# Point mutations in a minibinder against a Steitzviridae coat protein

The target was the coat protein from Steitzviridae.

Target sequence: MALADPQSVTIDGSAISLPRIKSAGNVTTYTSADGAYTFLVRQSATKQRVRTEIRVSQTKIATDPLTALNLSVGDSVYLVVDRPLVGWTAADLKKQVDGLTAWTAASSGANLLKVLQGES

Starting minibinder, 74 residues: SNAAERAVRNFLRAIRQAFAEEIKGLSAEEFEAFMRKYLEEEDGRRLFDMLLARYPGSEEEALAAIVDLYEQQQ

Predicted starting complex, target first:
């Protein structure tokens, strides 16, 4: 059963609708109407490992304060579940993901913000 | 119009981000062939129809505008 179309993520209080734009092999990509945001689900494998990637990316134009030139810049925020071929069920993996996401959200994201600011 | 131009620009931006590897190094002619193939797919048709709702010309004129912008950016 495939993920719904469109997807939606809320960033800075705004729900961003992300219609599906590409479904090719092991990658499904969703994009905002203006092309500024991309949401991607990738399933990949090596001989020993399976990886599931869930990624939100953004592009924008920013002015370099040193040169005054406009640059196209982008970022990505993503979660990767990396496992061996055996030993973890999807339910097992969800428990670990739930733990990680709860940690990032705890105390209104205080720990996450500290880490983004360079603390550890 | 400015709205039609923005719609074409936004559409091409989304295509470039989603299909960066598939369109790498393509000529304008090859890119047009890529786009025509994509428009035969469900996702491509749906997204292009969304663009056409904001574009006052024909489907062929909209595609030409996208390809022209692609070539201009190369």
């Amino acid at each position: 059963m495939a993920l719904a179309d469109p997807q939606s993520v809320t960033i800075d209080g705004s729900a961003i609708s992300l219609p599906r734009i590409k479904s090719a092999g092991n990658v499904t990509t969703y994009t905002s109407a203006d092309g500024a945001y991309t949401f991607l689900v990738r399933q990949s494998a090596t001989k020993q490992r399976v990886r599931t990637e869930i990624r939100v990316s953004q592009t924008k134009i920013a002015t370099d304060p040193l040169t005054a030139l406009n640059l196209s810049v982008g970022d990505s925020v993503y979660l990767v579940v990396d496992r061996p071929l055996v030993g973890w069920t999807a339910a097992d993996l969800k428990k670990q993901v739930d733990g990680l996401t709860a940690w990032t959200a705890a105390s209104s994201g205080a720990n996450l913000l500290k880490v983004l600011q360079g603390e550890s | 119009s400015n709205a039609a131009e923005r719609a074409v620009r936004n559409f091409l931006r989304a295509i470039r981000q989603a299909f960066a590897e598939e369109i790498k190094g393509l000529s304008a002619e090859e890119f047009e062939a890529f786009m025509r193939k994509y428009l035969e797919e469900e996702d491509g048709r749906r997204l292009f129809d969304m663009l056409l709702a904001r574009y006052p010309g024909s489907e062929e004129e909209a595609l030409a505008a996208i390809v022209d912008l692609y070539e201009q950016q190369q």

All structures and binding outcomes described here were computed by a model, and none was measured.

## Round 1: Arg46→Trp

Arg46→Trp, in helix 3 of the binder, scored below the starting design, which remained the parent sequence. The mutation exchanged a flexible, positively charged side chain for a bulky aromatic one. Neither sequence could be placed reliably on the target, so there were no contacts to explain the decline.

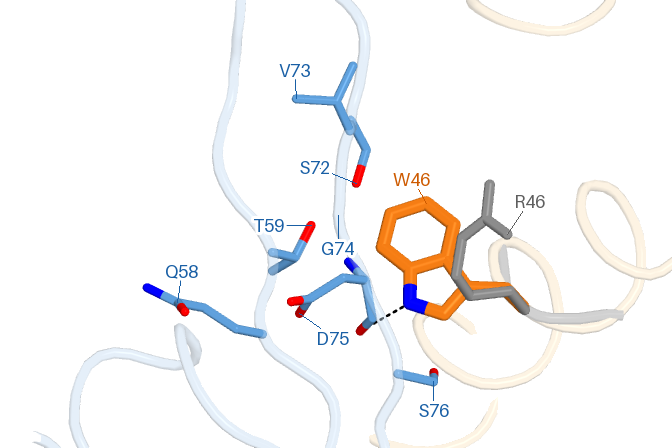
Arg46→Trp near target Gln58, Thr59 and Ser72 to Ser76, with the earlier binder overlaid on the variant's pose, the old side chain in gray, the new one in orange and target residues in blue. Throughout, dashed lines are the polar contacts of just the one model drawn; some don't hold up in repeat predictions, and the text doesn't count them.

## Round 2: Glu22→Asp

Glu22→Asp, in helix 1, was predicted to be damaging and was not kept. It preserved the negative charge while shortening the side chain by one methylene group. The binding mode was still uncertain, leaving the structural cause unknown.

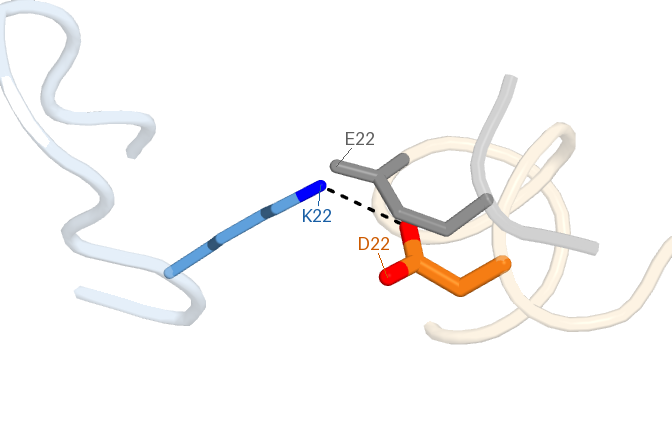
Binder mutation Glu22→Asp, shown with target Lys22.

## Round 3: Asp43→Tyr

With Asp43→Tyr in helix 3, the design scored far above the parent sequence. It also adopted a well-defined position on the target for the first time. The new Tyr43 formed a hydrogen bond with target Arg20 and lay along Arg20, Ile21, Lys22 and Ser23, where a target loop runs into a strand.

Tyrosine offers a broad ring that can cover an extended stretch of chain, together with a hydroxyl for hydrogen bonding. That combination probably anchored the binder in a way that the short, strongly hydrated aspartate could not, despite the positive charges nearby. This variant became the parent sequence.

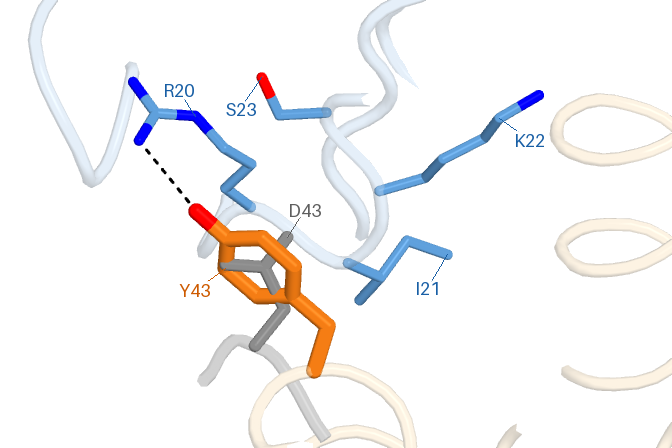
Asp43→Tyr beside target Arg20, Ile21, Lys22 and Ser23.

## Round 4: Arg6→Leu

The helix 1 mutation Arg6→Leu was predicted to be tolerated, scoring about level with the parent sequence. Leucine rested against target Ile61, as arginine had, although elsewhere binder Arg54 lost its packing against target Ala33. The contact with Ile61 apparently needed no charge and could be supplied by the hydrocarbon portion of either side chain. The mutation brought no gain, and Arg6 was retained.

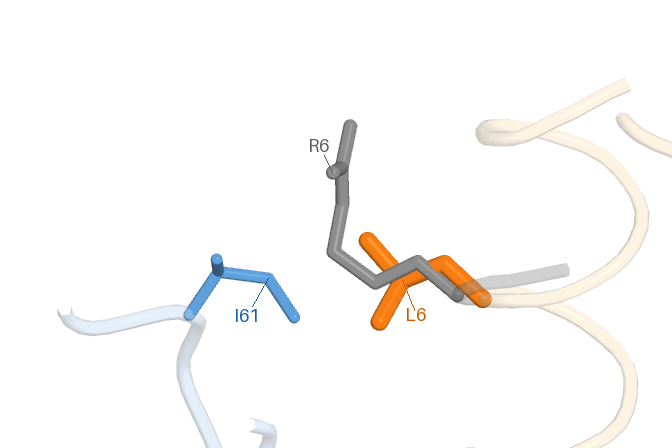
Arg6→Leu next to target Ile61.

## Round 5: Phe11→Ala

Phe11→Ala, also in helix 1, was predicted to destabilize the complex severely. In the parent sequence, the phenyl ring lay against Asp34 and Gly35 in a target loop. With only a methyl group left, the binder could no longer be positioned with confidence. Glycine leaves the backbone accessible to a flat ring, so the truncation probably removed a close fit against this loop, and it may also have loosened the binder's own helical packing. Phe11 was kept.

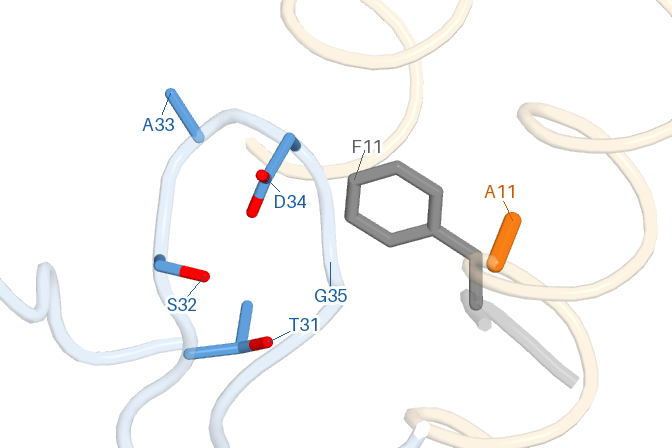
Phe11→Ala with the target segment from Thr31 to Gly35.

## Round 6: Phe19→His

The Phe19→His variant scored far below the parent sequence and was discarded. Phe19, in helix 1, had contacted target Lys22, whereas the variant had no dependable binding mode. Lysine carries a long hydrocarbon stem that pairs well with a nonpolar ring. Histidine is aromatic too, but its smaller, more polar ring was presumably a poor substitute in this setting.

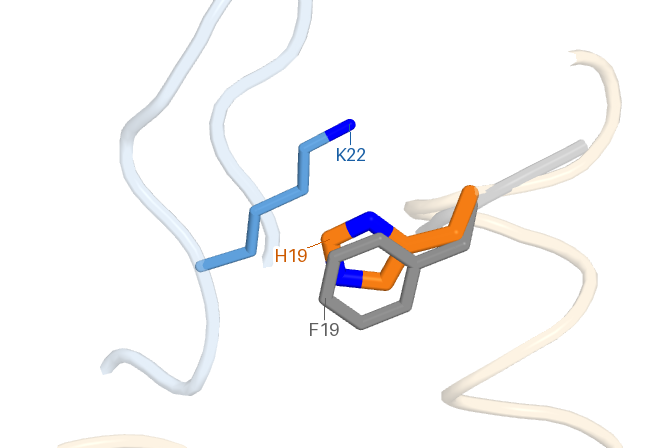
Phe19→His near target Lys22, with the variant overlaid on the parent's pose.

## Round 7: Arg54→Lys

Arg54→Lys, in helix 3, was predicted to be highly damaging. Arg54 had donated a hydrogen bond to the backbone of target Ala33 and leaned against Ala33 and Asp34. After the mutation, the placement of the binder became uncertain. Because lysine preserved the positive charge, the loss pointed to the longer reach of arginine or the hydrogen-bonding geometry of its flat guanidinium group. Arg54 stayed in the parent sequence.

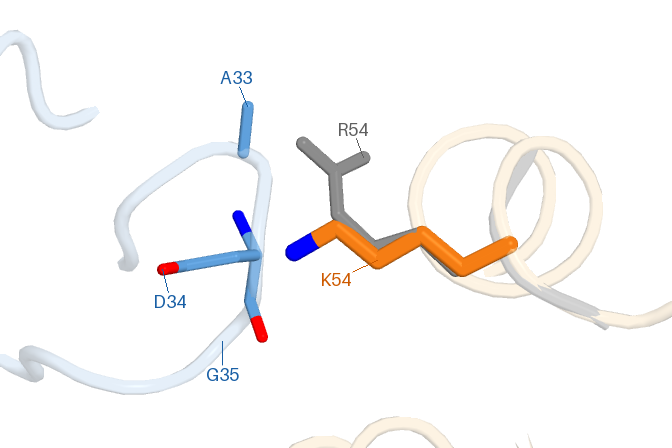
Arg54→Lys superposed on the parent's pose, with target Ala33, Asp34 and Gly35.

## Round 8: Tyr38→Glu

A large destabilization of the complex was predicted for Tyr38→Glu in helix 2, and the mutation was dropped. Tyr38 had formed a hydrogen bond to the backbone of target Ile21, but no reliable arrangement emerged for the variant. Glutamate is shorter than tyrosine and, when charged, cannot donate a hydrogen bond from its side chain. It was therefore unlikely to reproduce that link.

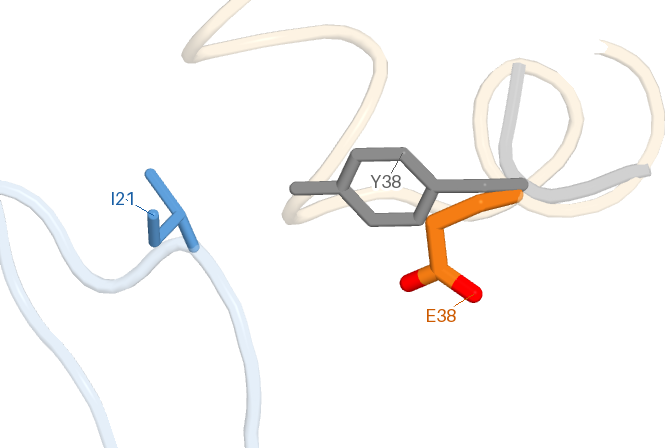
Tyr38→Glu and target Ile21, with the variant placed in the parent's pose.

## Round 9: Tyr38→Trp

Tyr38→Trp scored far below the parent sequence as well. The defined binding mode was again lost, including the hydrogen bond to the target Ile21 backbone. Tryptophan preserves aromatic character, but it is bulkier and holds its donor group in a different place. Taken together, the two substitutions suggested that this site depended on a hydroxyl held at the distance and angle that tyrosine provides. Tyr38 was retained.

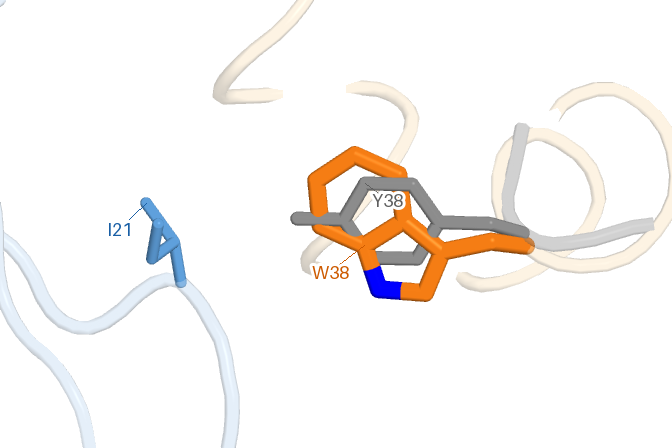
Tyr38→Trp overlaid on the parent's pose beside target Ile21.

## Round 10: Arg13→Phe

Arg13→Phe, in helix 1, was predicted to stabilize the complex greatly. Arg13 had made hydrogen bonds to the backbone of target Gln58 and Asp75 and had contacted Thr59. Phenylalanine gave up those bonds and instead lay across Ser57, Gln58 and Thr59 of the target strand.

A rigid ring can cover a strand surface at a lower cost in desolvation and lost flexibility than arginine, which may explain why packing outweighed hydrogen bonding here, even against polar residues. The design carrying Arg13→Phe + Asp43→Tyr became the parent sequence.

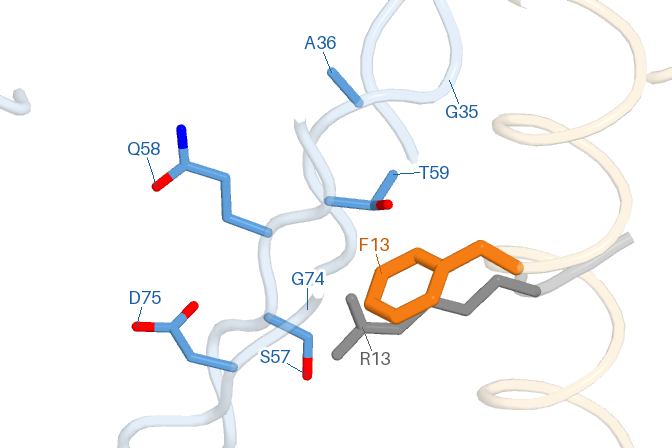
Arg13→Phe among target Gly35, Ala36, Ser57 to Thr59, Gly74 and Asp75.

## Round 11: Tyr43→Gln

Tyr43→Gln scored far below the new parent sequence. Glutamine still contacted target Arg20, Ile21 and Lys22, but the hydrogen bond to Arg20 and the packing against Ser23 gave way to a hydrogen bond with the Ser23 backbone. Binder Arg46 also gained a contact with target Pro19. These additions apparently did not compensate for the ring and its bond to Arg20, in keeping with the anchoring role inferred in round 3. Tyr43 was kept.

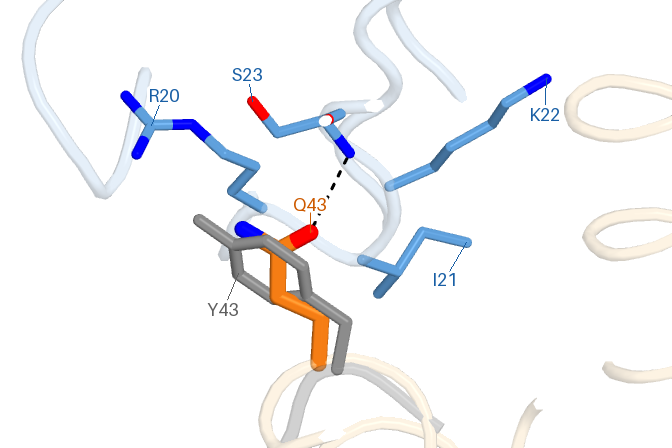
Tyr43→Gln alongside the target stretch from Arg20 to Ser23.

## Round 12: Asn10→Thr

In helix 1, Asn10→Thr was predicted to be strongly damaging and was not adopted. Both residues contacted target Gly35 and Ala36, but only asparagine formed a hydrogen bond to the backbone of Asp34. Threonine added a contact with target Thr59. Elsewhere, binder Phe13 reached target Gly74, while binder Ala18 lost its packing against target Lys22.

The shorter, β-branched threonine probably could not reach the loop backbone in the same way, and the changes further along the helix hinted at a small shift in how it sat on the target.

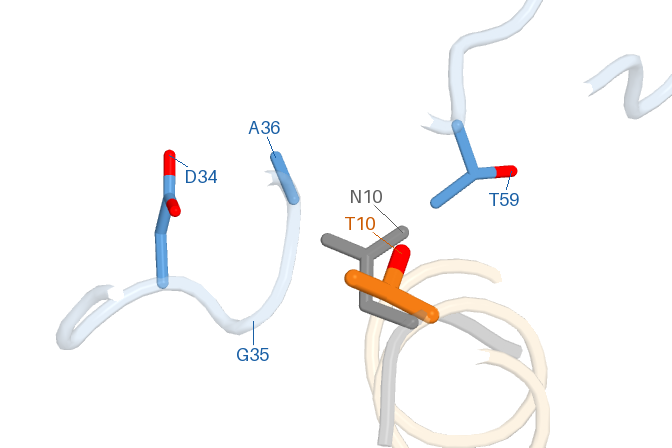
Asn10→Thr with target Asp34, Gly35, Ala36 and Thr59.

## Round 13: Leu47→Ile

The helix 3 variant Leu47→Ile scored below the parent sequence, so leucine stayed. Both isomers sat against target Ile21, and the contacts did not account for the difference. The branching of isoleucine close to the backbone, which suits a helix less well, was one possible cause.

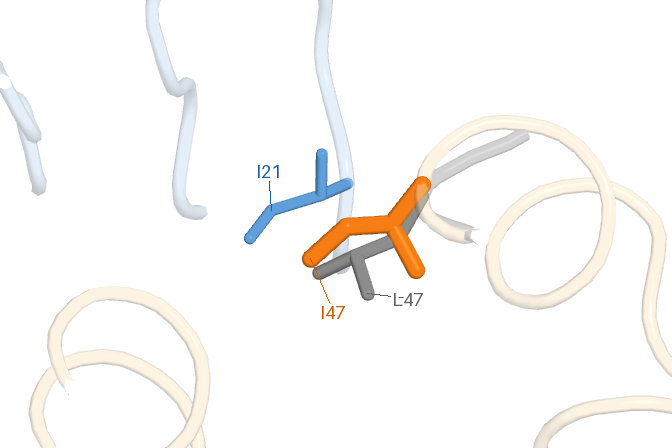
Leu47→Ile next to target Ile21.

## Round 14: Ala14→Phe

Ala14→Phe was predicted to destabilize the complex sharply. From helix 1, Ala14 had only grazed target Ile21, Thr31, Gly35 and Thr38, and with phenylalanine the binder had no well-defined position. Such light contacts could have indicated a cavity with room to spare. The result suggested instead that the helix passed too close to the target to admit a ring. Ala14 was retained.

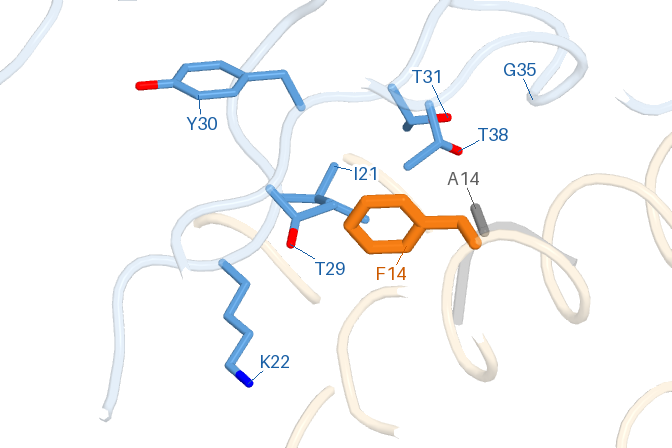
Ala14→Phe superposed on the parent's pose, with target Ile21, Lys22, Thr29 to Thr31, Gly35 and Thr38.

## Round 15: Glu22→Asn

Glu22→Asn was predicted to be damaging and was set aside. Binder Glu22 had formed a salt bridge with target Lys22, whereas the shorter, neutral asparagine made only marginal contact with it. Binder Met50 also lost its contact with target Ala33. Removal of the charge pair was the likeliest cause. Aspartate had scored below glutamate in round 2, which hinted that length mattered too, although that comparison lacked a reliable structure.

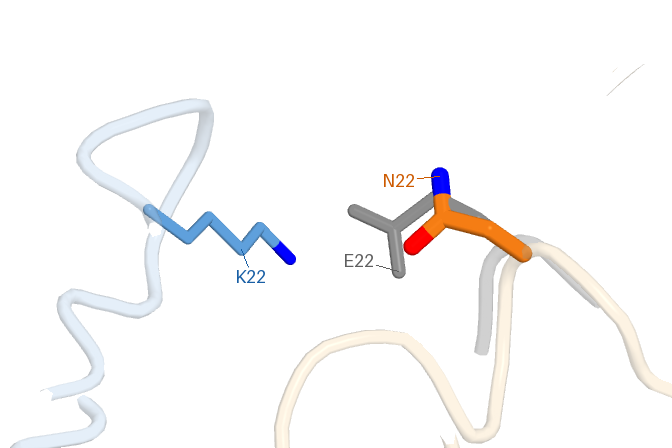
Binder mutation Glu22→Asn opposite target Lys22.

## Round 16: Arg54→Lys

Arg54→Lys, now made in the presence of Phe13, scored below the parent sequence and was not carried forward. Lysine maintained contact with target Asp34 but lacked the hydrogen bond to the Ala33 backbone, and binder Met50 no longer rested on Ala33. The penalty was milder than in round 7, and the binding mode survived. Phe13 may have made the interface more resilient, although arginine was preferred in both backgrounds.

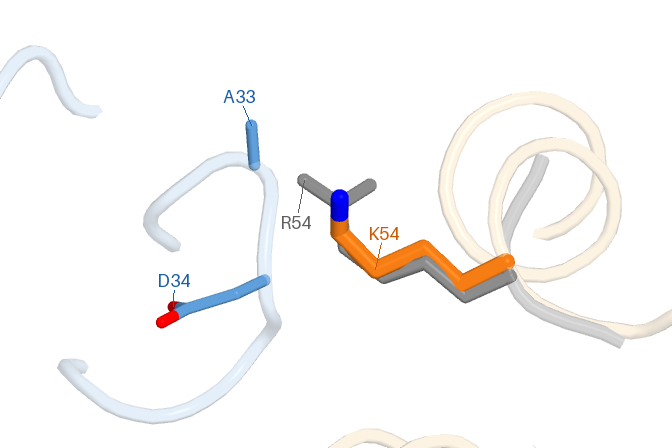
Arg54→Lys beside target Ala33 and Asp34.

## Round 17: Tyr43→Pro

Severe destabilization of the complex was predicted for Tyr43→Pro, leaving the parent sequence unchanged. The mutation removed the side chain that had covered target Arg20 to Ser23 and hydrogen-bonded to Arg20, and the binder could not be placed reliably. Proline also lacks a backbone amide hydrogen and may have distorted helix 3, an effect that could not be separated from the loss of tyrosine.

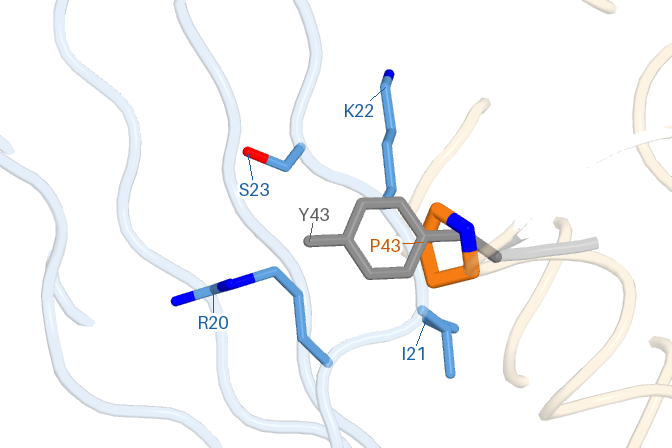
Tyr43→Pro with target Arg20, Ile21, Lys22 and Ser23.

## Final design: Arg13→Phe + Asp43→Tyr

The best design was the one obtained in round 10. It scored far above the starting design, and its interface was predicted with confidence.

Final sequence: SNAAERAVRNFLFAIRQAFAEEIKGLSAEEFEAFMRKYLEEEYGRRLFDMLLARYPGSEEEALAAIVDLYEQQQ

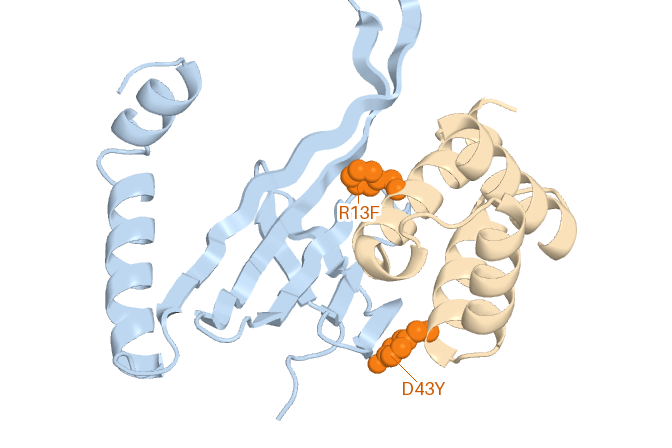
The whole final complex, with the target in pale blue, the binder in pale orange and the side chains introduced by Arg13→Phe + Asp43→Tyr as orange spheres.

## What the predictions favored

The predictions favored aromatic side chains on two separate patches of the target: binder Tyr43 along Arg20 to Ser23, and binder Phe13 across Ser57 to Thr59. Each gave a large gain in its own round. Phenylalanine was also preferred at binder position 11, against target Asp34 and Gly35, and at position 19, against target Lys22.

Around these rings, the favored polar residues had the reach and geometry to bond with the target backbone, as binder Asn10 did with Asp34, Tyr38 with Ile21, and Arg54 with Ala33. Glutamate was preferred at binder position 22, opposite target Lys22, leucine at position 47, against target Ile21, and the small alanine at position 14. Position 6 accepted either arginine or leucine. The final model also included a hydrogen bond from binder Gln17 to target Ser57 and a salt bridge from binder Arg46 to target Asp5, although neither was tested in a well-defined complex.

The predictions argued against replacing the rings at positions 11, 38 and 43 with nonaromatic residues, making position 19 more polar, adding bulk at position 14 or neutralizing position 22. Even the conservative mutations Arg54→Lys, Tyr38→Trp and Leu47→Ile were disfavored, suggesting that a binder for this surface should preserve side-chain shape as well as charge and hydrophobicity.